# Fitting a helical minibinder to acetylxylan esterase

The surface of acetylxylan esterase covered by this 68-residue minibinder was mostly helical: a stretch of aliphatic and aromatic side chains, bordered by threonines and charged residues.

Target sequence: MGHHALDRAADGERHRLRVELMQHARPLAVGEQPGQHAPAPHRGRGGSQGGGLALAVAGLRDDLRAAVADVPFLCHFRRASQITDSGPYAEIARWLSGHRFSVETAMETLSYVDGVNFAARATCPAWFSVGLMDKICPSSTVFAAYHRYAGSAEIEVFPYNGHEGGAEYDLPRKIAALGGALRG

Starting binder sequence: MSYEEKLKKVEKKLKKNPELEKVFKKFFDKFKENEKKDPDFKELFQILFNSYVYPIFEVLLEFLNERR

Modelled complex:
């Protein structure tokens, strides 16, 4: 239903910029990545792992006009691994439970690629979304990235949704917000 | 691609990309230090690298190579 809204609704320049962001924010949308557990397709919207990768790109480039981080994965690995009981963050926790002396080494290592640390370096406007019932990317880890974001940022909170976030229902809101940012 | 092939690609690309080196050099230096101490660190690192670090590296390499 909503998978072509970006391709058809945007004018030339806004459409091209948005497509570039979503393409780079979805390098793992193909294959076995956390975004495949979302209830809706992640077509160029930067969801889950793509959301975390959007933060990484935003933290390392200074020429983006906007970043969209939907229910971003890869944020606050220490917190996430302590409070999830399923999914990919829990895989880290399960390994560490048998290797307790490796905890600080693992967390120091992951800090170099943590979305919270990329957010702290990012300057372009960003739009976050978070599901308060998300068991894959807990809301506190998403808020950690949002609160550390150095540029201007907004966050859409879905109190009764999990990892699906706003899914296709959130797309019109993001298109409107991004269009405003590009005009402003 | 195997873990070893991915690691060799990363090392090669870091030598040619100072911006990527700034991000990843400390990460890989720490890995090599800890790998010498304990083979279990290598097992953990391979899991983290394959699932999280390498995908980030690939995206960043693509974006940095396309910078104008």
């Amino acid at each position: 239903m909503g998978h072509h809204a970006l391709d058809r609704a945007a004018d030339g320049e806004r459409h091209r910029l948005r497509v570039e962001l979503m393409q780079h924010a979805r390098p793992l949308a193909v294959g076995e990545q956390p975004g495949q557990h979302a209830p809706a397709p992640h077509r160029g919207r930067g969801g889950s792992q793509g959301g975390g990768l959007a933060l990484a790109v935003a933290g390392l480039r200074d020429d983006l006009r906007a970043a969209v981080a939907d229910v971003p994965f890869l944020c606050h690995f220490r917190r996430a691994s302590q409070i999830t009981d399923s999914g990919p963050y829990a895989e880290i926790a399960r390994w560490l439970s048998g290797h307790r002396f490796s905890v600080e080494t693992a967390m120091e290592t992951l800090s170099y690629v943590d979305g919270v640390n990329f957010a702290a370096r990012a300057t372009c406007p960003a739009w976050f979304s978070v599901g308060l019932m998300d068991k894959i990317c807990p809301s506190s880890t998403v808020f950690a990235a949002y609160h550390r974001y150095a540029g201007s940022a907004e966050i859409e909170v879905f109190p009764y949704n999990g990892h699906e976030g706003g899914a296709e229902y959130d797309l019109p809101r993001k298109i409107a917000a991004l269009g405003g940012a590009l005009r402003g | 691609m195997s873990y070893e092939e991915k690691l060799k690609k990363v090392e090669k690309k870091l030598k040619k990309n100072p911006e990527l080196e700034k991000v990843f050099k400390k990460f890989f230096d720490k890995f090599k230090e800890n790998e010498k101490k304990d083979p279990d660190f290598k097992e953990l690192f391979q899991i983290l690298f394959n699932s999280y670090v390498y995908p980030i590296f690939e995206v960043l390499l693509e974006f940095l190579n396309e910078r104008r």

The binder's third helix ran from target Trp95, past Ile92 and Leu110, to Leu53 and Val57. Its second helix lay against target Thr105, Glu108, Thr109 and Tyr112. Every structure and effect on binding described here came from computation, with nothing measured experimentally. Each design was made from, and compared with, the best one so far, called the incumbent. All substitutions were in the binder.

## 1. Lys26Met and Arg67Met

Binder Lys26 rested on target Tyr112, while Arg67 grazed target Arg61. Replacing both with methionine was predicted to leave binding about the same, and the starting design remained the incumbent. The variant could not be placed reliably on the target, so its contacts offered no explanation.

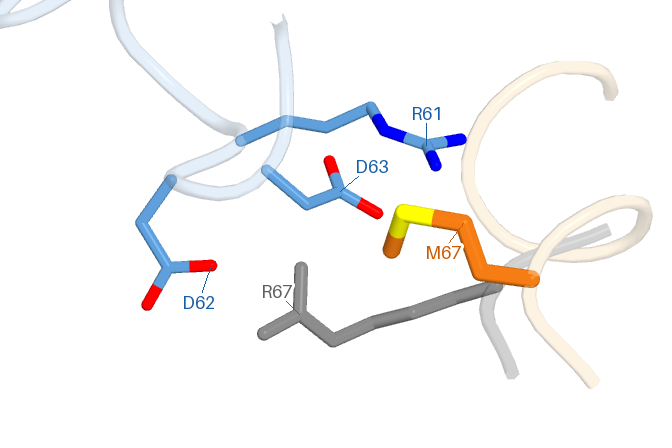
Arg67Met, overlaid on the earlier pose, with the old side chain gray, the new one orange and target Arg61, Asp62 and Asp63 blue. In every panel, a dashed line is a polar contact in that particular model; the description keeps to bonds found in a majority of the models.

## 2. Leu48Ile and Asn50Asp

In the third helix, Leu48 touched target Ile92 and Leu110, whereas Asn50 had no steady partner. The pair was predicted to improve binding and was carried forward.

Ile48 kept only target Leu110, but the binder shifted, bringing Phe27 onto target Val113 and Phe41 onto target Trp95 and Ala106. Some contacts lapsed, including the hydrogen bond from Tyr52 to the backbone of target Pro88. Isoleucine branches closer to the backbone than leucine, which may have reseated the helix.

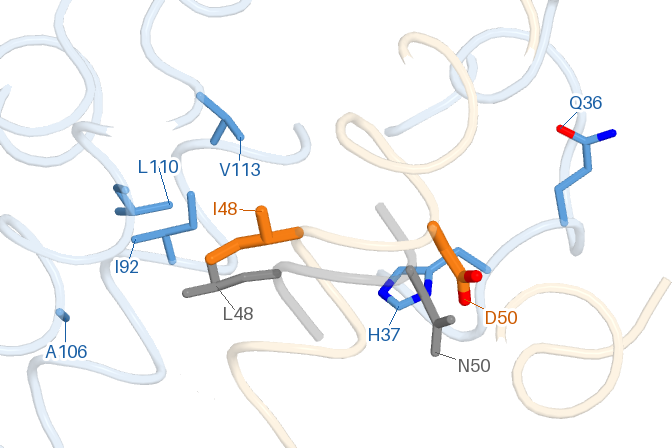
Leu48Ile and Asn50Asp, with target Ile92, Ala106, Leu110 and Val113.

## 3. Val23Glu and Asp50Asn

Val23, in the second helix, lay against target Leu60, and Asp50 made no lasting contact. Predicted binding hardly changed, so the incumbent stayed. Glu23 still reached target Leu60 and added a salt bridge to target Arg121, while Asn50 brushed target Arg45. The tolerated reversal at position 50 hinted that Ile48 mattered more in design 2, although Glu23 could have masked a loss.

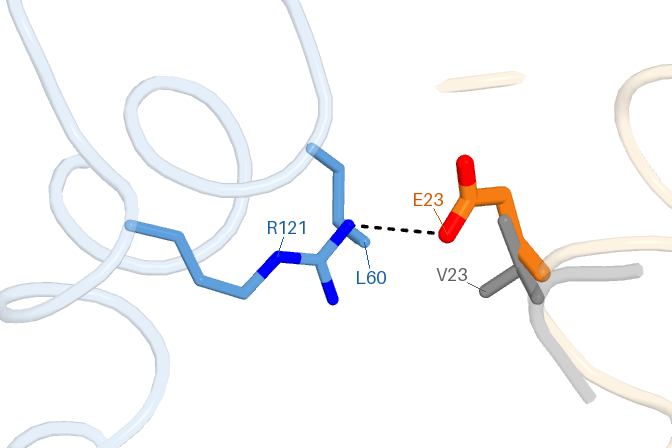
Val23Glu, with target Leu60 and Arg121.

## 4. Phe27Asn and Phe41Gln

Phe27 covered target Thr109, Tyr112 and Val113, and Phe41 met target Trp95, Thr105, Ala106 and Thr109. Exchanging both rings for amides was predicted to make little difference, and neither substitution was kept.

Asn27 made only glancing contacts, Gln41 hydrogen-bonded to target Ser102, and a shift brought binder Phe45 onto target Thr109. These gains may have offset the lost aromatic packing.

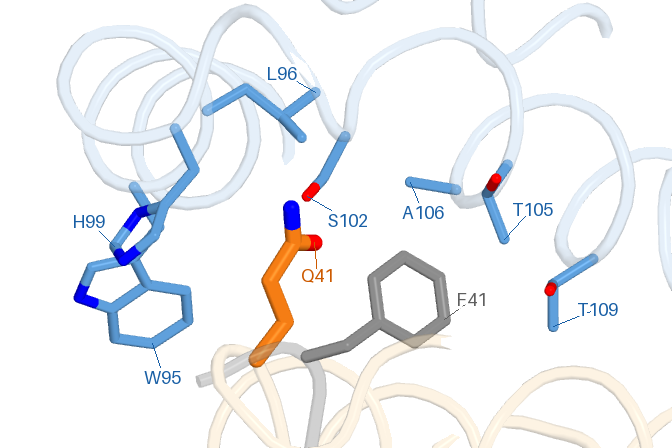
Phe41Gln, with target Trp95, Ser102, Thr105, Ala106 and Thr109.

## 5. Asn34Asp, Phe41Leu, Tyr52Phe and Phe63Glu

Asn34 touched target Thr105 and hydrogen-bonded to target Thr109, and Phe41 lay beside target Trp95. Tyr52 contacted target Leu74, Phe77 and Pro88, while Phe63 met target His24, Val57, Arg61 and Leu64. Together, the substitutions were predicted to impair binding severely, and they were discarded. No dependable pose emerged, so the loss could not be traced to any one of them.

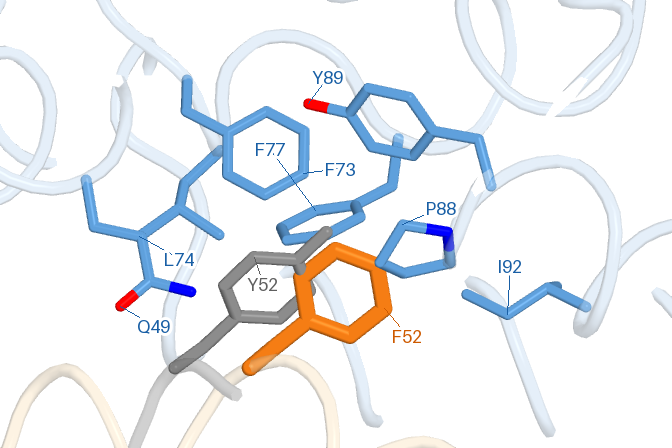
Tyr52Phe, with target Phe73, Leu74, Phe77 and Pro88.

## 6. Lys26Phe and Leu64Asp

Lys26 leaned on target Tyr112, and binder Leu64 only just reached target Arg61. The incumbent held, with predicted binding essentially unchanged. Phe26 retained the tyrosine contact, Asp64 had no steady partner, and in the shifted pose Val23 left target Leu60. An aromatic ring apparently offered little beyond the hydrocarbon stem of lysine.

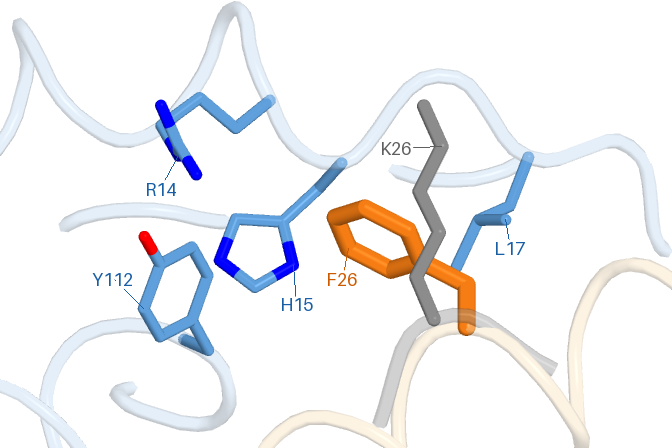
Lys26Phe, with the old binder overlaid on the new pose and target Arg14, His15, Leu17 and Tyr112 drawn.

## 7. Asp40Glu, Phe41Leu, Ile48Leu and Leu64Gly

Asp40 touched target His99 and made a backbone hydrogen bond with target Trp95, which Phe41 also contacted. Ile48 sat on target Leu110, and Leu64 skimmed target Arg61. This combination was predicted to impair binding and was dropped.

Glu40 lost the hydrogen bond, Leu41 stayed against target Trp95, and Gly64 remained peripheral. Leu48 regained target Ile92, but the binder moved and Leu44 lost target Ile92 and Ala106. Undoing Ile48 was a plausible cause, though it was not isolated.

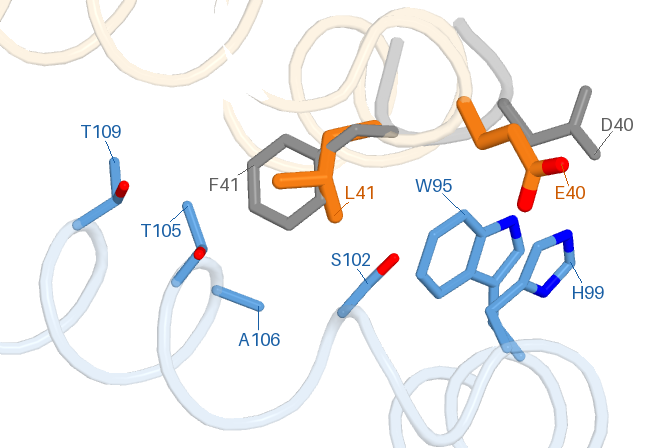
Phe41Leu and Asp40Glu, with target Trp95, His99, Ser102 and Thr105.

## 8. Leu44Met and Glu58Asn

Leu44 nestled among target Ile92, Trp95 and Ala106, while Glu58 had no stable contact. The substitutions were predicted to impair binding, leaving the incumbent in place.

Met44 lost target Ile92, Asn58 found no partner, and a shift took Lys30 off target Tyr112. Branched leucine probably filled this hydrophobic patch better than flexible methionine, although asparagine could also have weakened the helix.

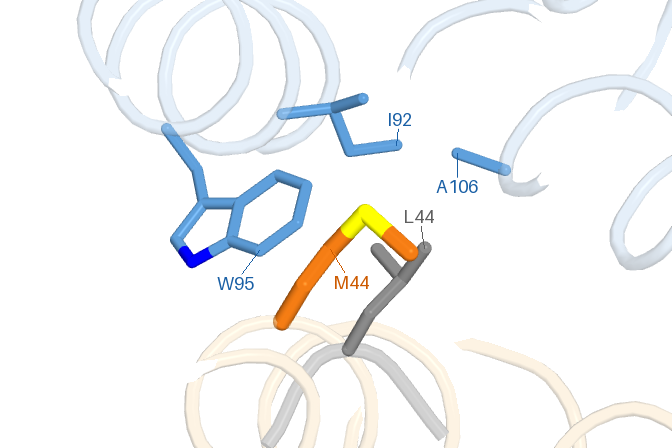
Leu44Met, with target Ile92, Trp95 and Ala106.

## 9. Phe41Lys, Ile47Leu, Ile56Phe and Glu58Met

Phe41 spanned target Trp95 and Thr109, Ile47 touched target Glu91, and Ile56 met target Leu53, Ala56 and Phe118. Glu58 lacked a steady partner. No clear change in binding was predicted, and the set was not adopted.

Lys41 scarcely reached the target, and Met58 remained unengaged. In the altered pose, however, Leu47 found target Ile92 and Trp95, and Phe56 added target Val113, perhaps balancing the loss at position 41.

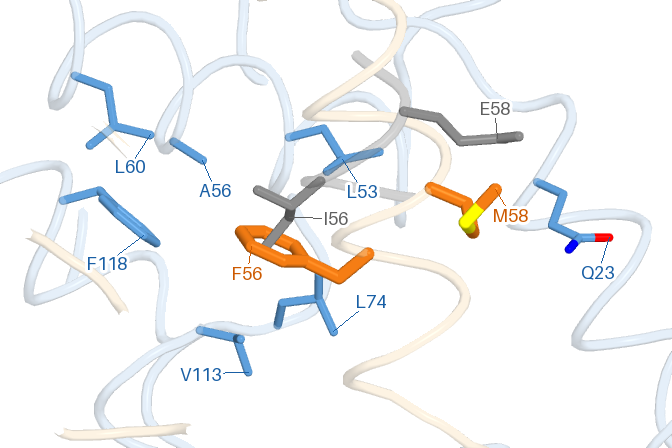
Ile56Phe and Glu58Met, with target Leu53, Ala56, Val113 and Phe118.

## 10. Phe27Leu

The ring of Phe27 extended from the second helix to target Thr109, Tyr112 and Val113. Leucine alone was predicted to improve binding, and this design became the incumbent.

Leu27 kept target Tyr112 and Val113. Elsewhere, Asp40 gained a hydrogen bond to target His99, and Phe41 traded target Thr109 for Ser102. A smaller side chain that was still hydrophobic seemed to let the neighboring interface settle more favorably.

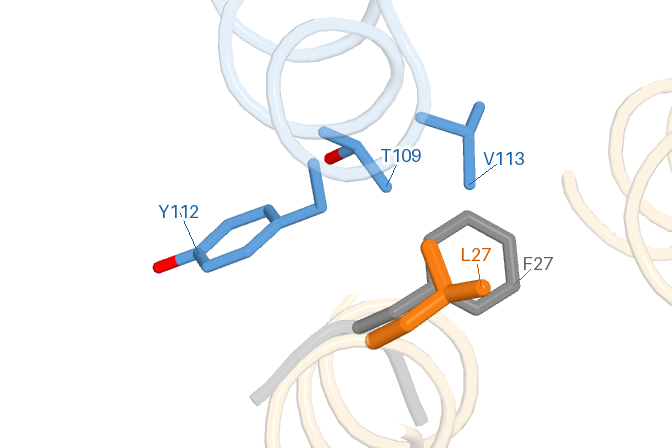
Phe27Leu, with target Thr109, Tyr112 and Val113.

## 11. Leu27Trp and Ile56Met

Leu27 contacted target Tyr112 and Val113, and Ile56 lay against target Leu53, Ala56 and Phe118. Predicted to impair binding, the pair was set aside. Both new residues kept the same partners, so their contacts did not explain the result. Tryptophan's bulk or methionine's flexibility may have carried a cost.

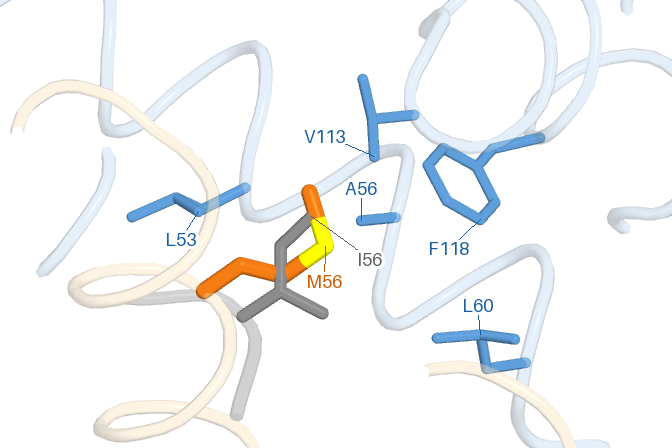
Ile56Met, with target Leu53, Ala56 and Phe118.

## 12. Leu60Ser and Phe63Asp

Near the binder's C-terminus, Leu60 touched target Arg61, and Phe63 touched target Arg61 and Leu64. Binding was predicted to stay roughly level, so nothing was carried forward.

Both polar replacements made only faint contacts. The binder repositioned, with Glu19, Val23 and Leu27 gaining target Leu60, Phe118 and Thr109, respectively, which may have compensated.

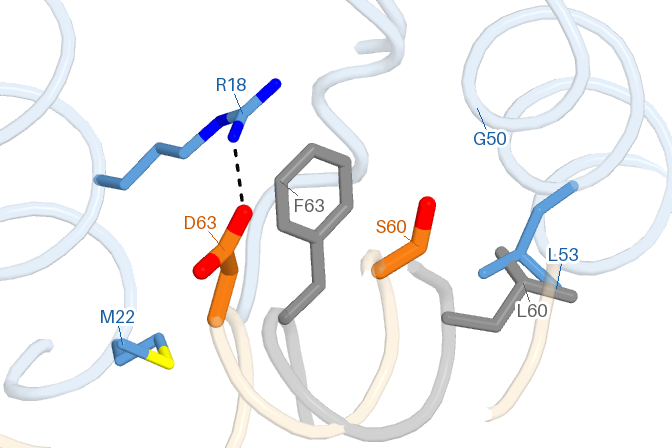
Phe63Asp and Leu60Ser, with the old binder overlaid on the new pose and target Arg18, Met22, Gly50 and Leu53 drawn.

## 13. Leu27Arg and Phe31Ile

Leu27 sat against target Tyr112 and Val113, and Phe31, a helical turn away, rested on target Thr109. This design was predicted to impair binding greatly and was rejected. Its placement was too uncertain to assign contacts. Forcing a long, charged arginine against a hydrophobic patch was a possible cause, but Ile31 could have contributed.

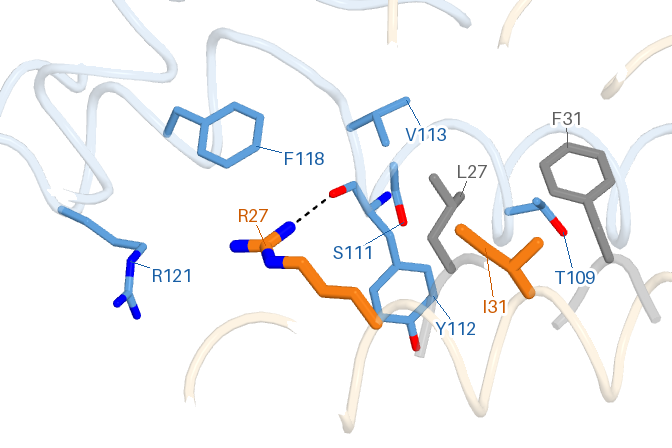
Leu27Arg and Phe31Ile, with target Thr109, Tyr112 and Val113.

## 14. Asn17Asp, Phe31Met, Asp40Ser and Tyr54Gln

Neither Asn17, in a loop, nor Tyr54 engaged the target steadily. Phe31 touched target Thr109, and Asp40 hydrogen-bonded with target Trp95 and His99. The four substitutions were predicted to improve binding, and all entered the incumbent.

Ser40 kept only the backbone hydrogen bond with target Trp95, Met31 grazed target Thr109, and Asp17 and Gln54 remained unengaged. As the pose shifted, Asn34 gained target Thr105, Phe45 gained target Thr109, and Tyr52 gained target Ile92. The benefit may have come from this repacking, with no single substitution identifiable as its source.

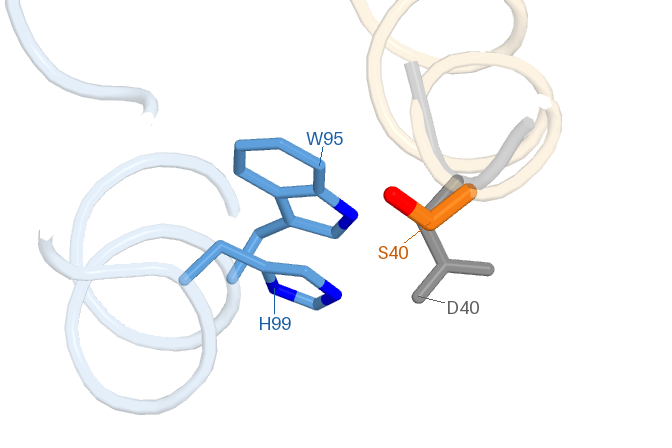
Asp40Ser, with target Trp95 and His99.

## 15. Val59Leu and Leu60Ser

Val59 met target Leu53 and Val57, while binder Leu60 covered target Val57, Leu60 and Arg61. Changing both was predicted to impair binding, and the incumbent stood.

Leu59 kept the same partners, but Ser60 barely reached the target. Lost hydrophobic contact was the likely cost. The same serine had been tolerated in design 12, where a shift supplied new contacts elsewhere.

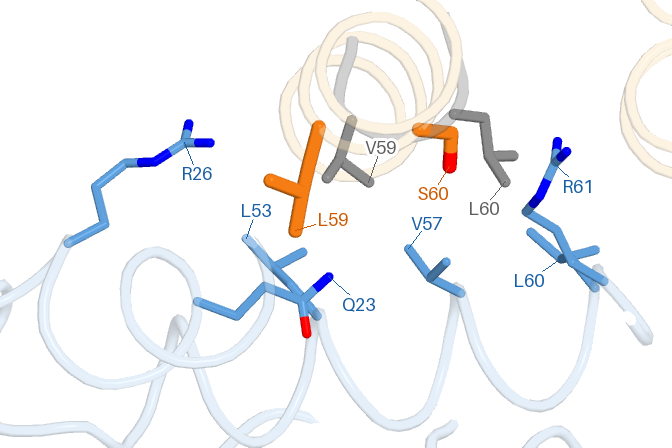
Val59Leu and Leu60Ser, with target Leu53, Val57, Leu60 and Arg61.

## 16. Ser51Tyr and Tyr52Ala

Ser51 made a backbone hydrogen bond with target Gln49. Its neighbor Tyr52 lay among target Phe73, Leu74, Phe77, Pro88, Ile92, Leu110 and Val113. Moving the tyrosine back one position was predicted to improve binding, and both substitutions were kept.

In the adjusted pose, Tyr51 preserved the backbone bond, lay against target Phe73, Pro88 and Glu91, and hydrogen-bonded to that glutamate. Ala52 still touched target Leu74 and Val113. The substitutions may have cooperated, with alanine making room for a ring that could combine packing with a polar contact.

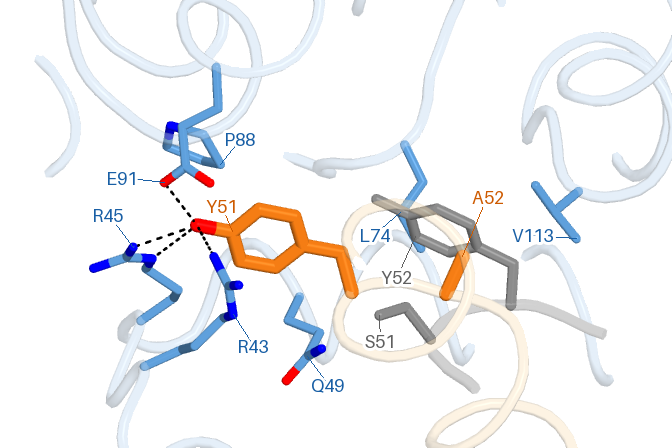
Tyr52Ala and Ser51Tyr, with target Gln49, Leu74, Pro88, Glu91 and Val113.

## 17. Met31Tyr

Met31 made marginal contact with target Thr109. Tyrosine was predicted neither to improve nor to impair binding appreciably, so methionine stayed. Tyr31 had no steady partner. Hydrogen bonds gained elsewhere, to target Thr109 and His99, may have balanced packing lost at target Trp95, Ile92 and Thr109.

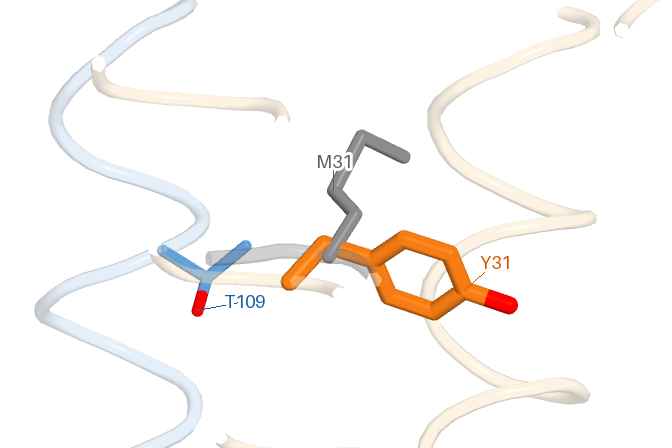
Met31Tyr, with target Thr109.

## 18. Leu7Met and Asn34Asp

Leu7, in the first helix, had no lasting target contact, and Asn34 rested on target Thr105. The pair was predicted to improve binding, giving a new incumbent.

Met7 stayed off the interface, while Asp34 kept target Thr105 and hydrogen-bonded to target Thr109. With a shift in pose, Lys30 also bonded to that threonine, and Asp38 to target Ser102. This polar network was the likelier explanation, though an indirect effect of Met7 remained possible. Asp34 had also appeared in design 5, showing how little an unfavorable combination can reveal about each member.

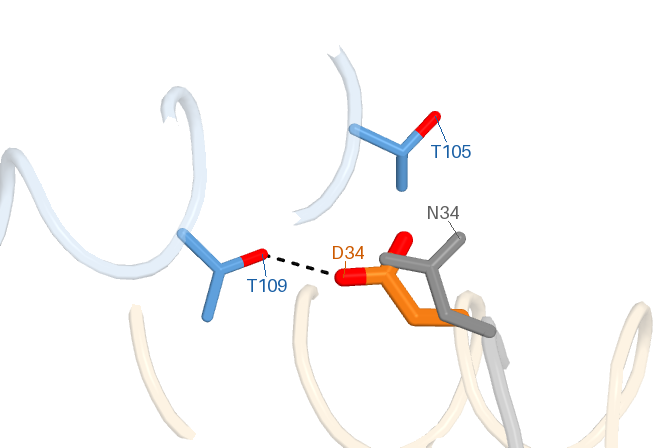
Asn34Asp, with target Thr105 and Thr109.

## What the predictions favored

Design 18 was the best overall and was predicted to improve binding greatly over the start. It carried Leu7Met, Asn17Asp, Phe27Leu, Phe31Met, Asn34Asp, Asp40Ser, Leu48Ile, Asn50Asp, Ser51Tyr, Tyr52Ala and Tyr54Gln, and its interface was modelled with confidence.

Final binder sequence: MSYEEKMKKVEKKLKKDPELEKVFKKLFDKMKEDEKKDPSFKELFQIIFDYAVQPIFEVLLEFLNERR

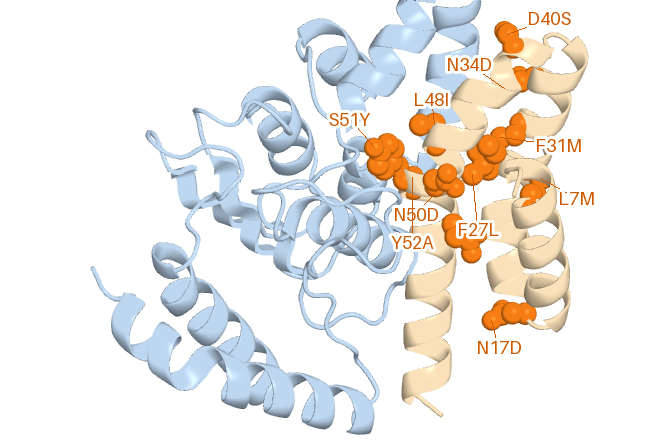
The final complex, with the target pale blue, the binder pale orange and side chains that differ from the start as orange spheres.

The predictions favored a third helix with branched hydrophobic side chains: Leu44 and Ile48 over target Ile92, Trp95 and Leu110, and Ile56, Val59 and Leu60 over the patch around target Leu53 and Val57. Between these groups, they favored Tyr51 reaching target Pro88 and Glu91, paired with a small Ala52. Phe41 and Phe63 covered the ends, although each was replaceable in some combinations.

On the second helix, the preference was for medium-sized, aliphatic Leu27 against target Tyr112, the only gain isolated by a single substitution. The polar border suited hydrogen-bonding partners, with binder Lys30, Asp34 and the loop residue Asp38 facing target Glu108, Thr109 and Ser102.

The substitutions to avoid were inferred from combinations and were therefore less certain: tryptophan or arginine at binder position 27, methionine at 44 or 56, a return to leucine at 48, and a small polar residue at 60 without compensating contacts.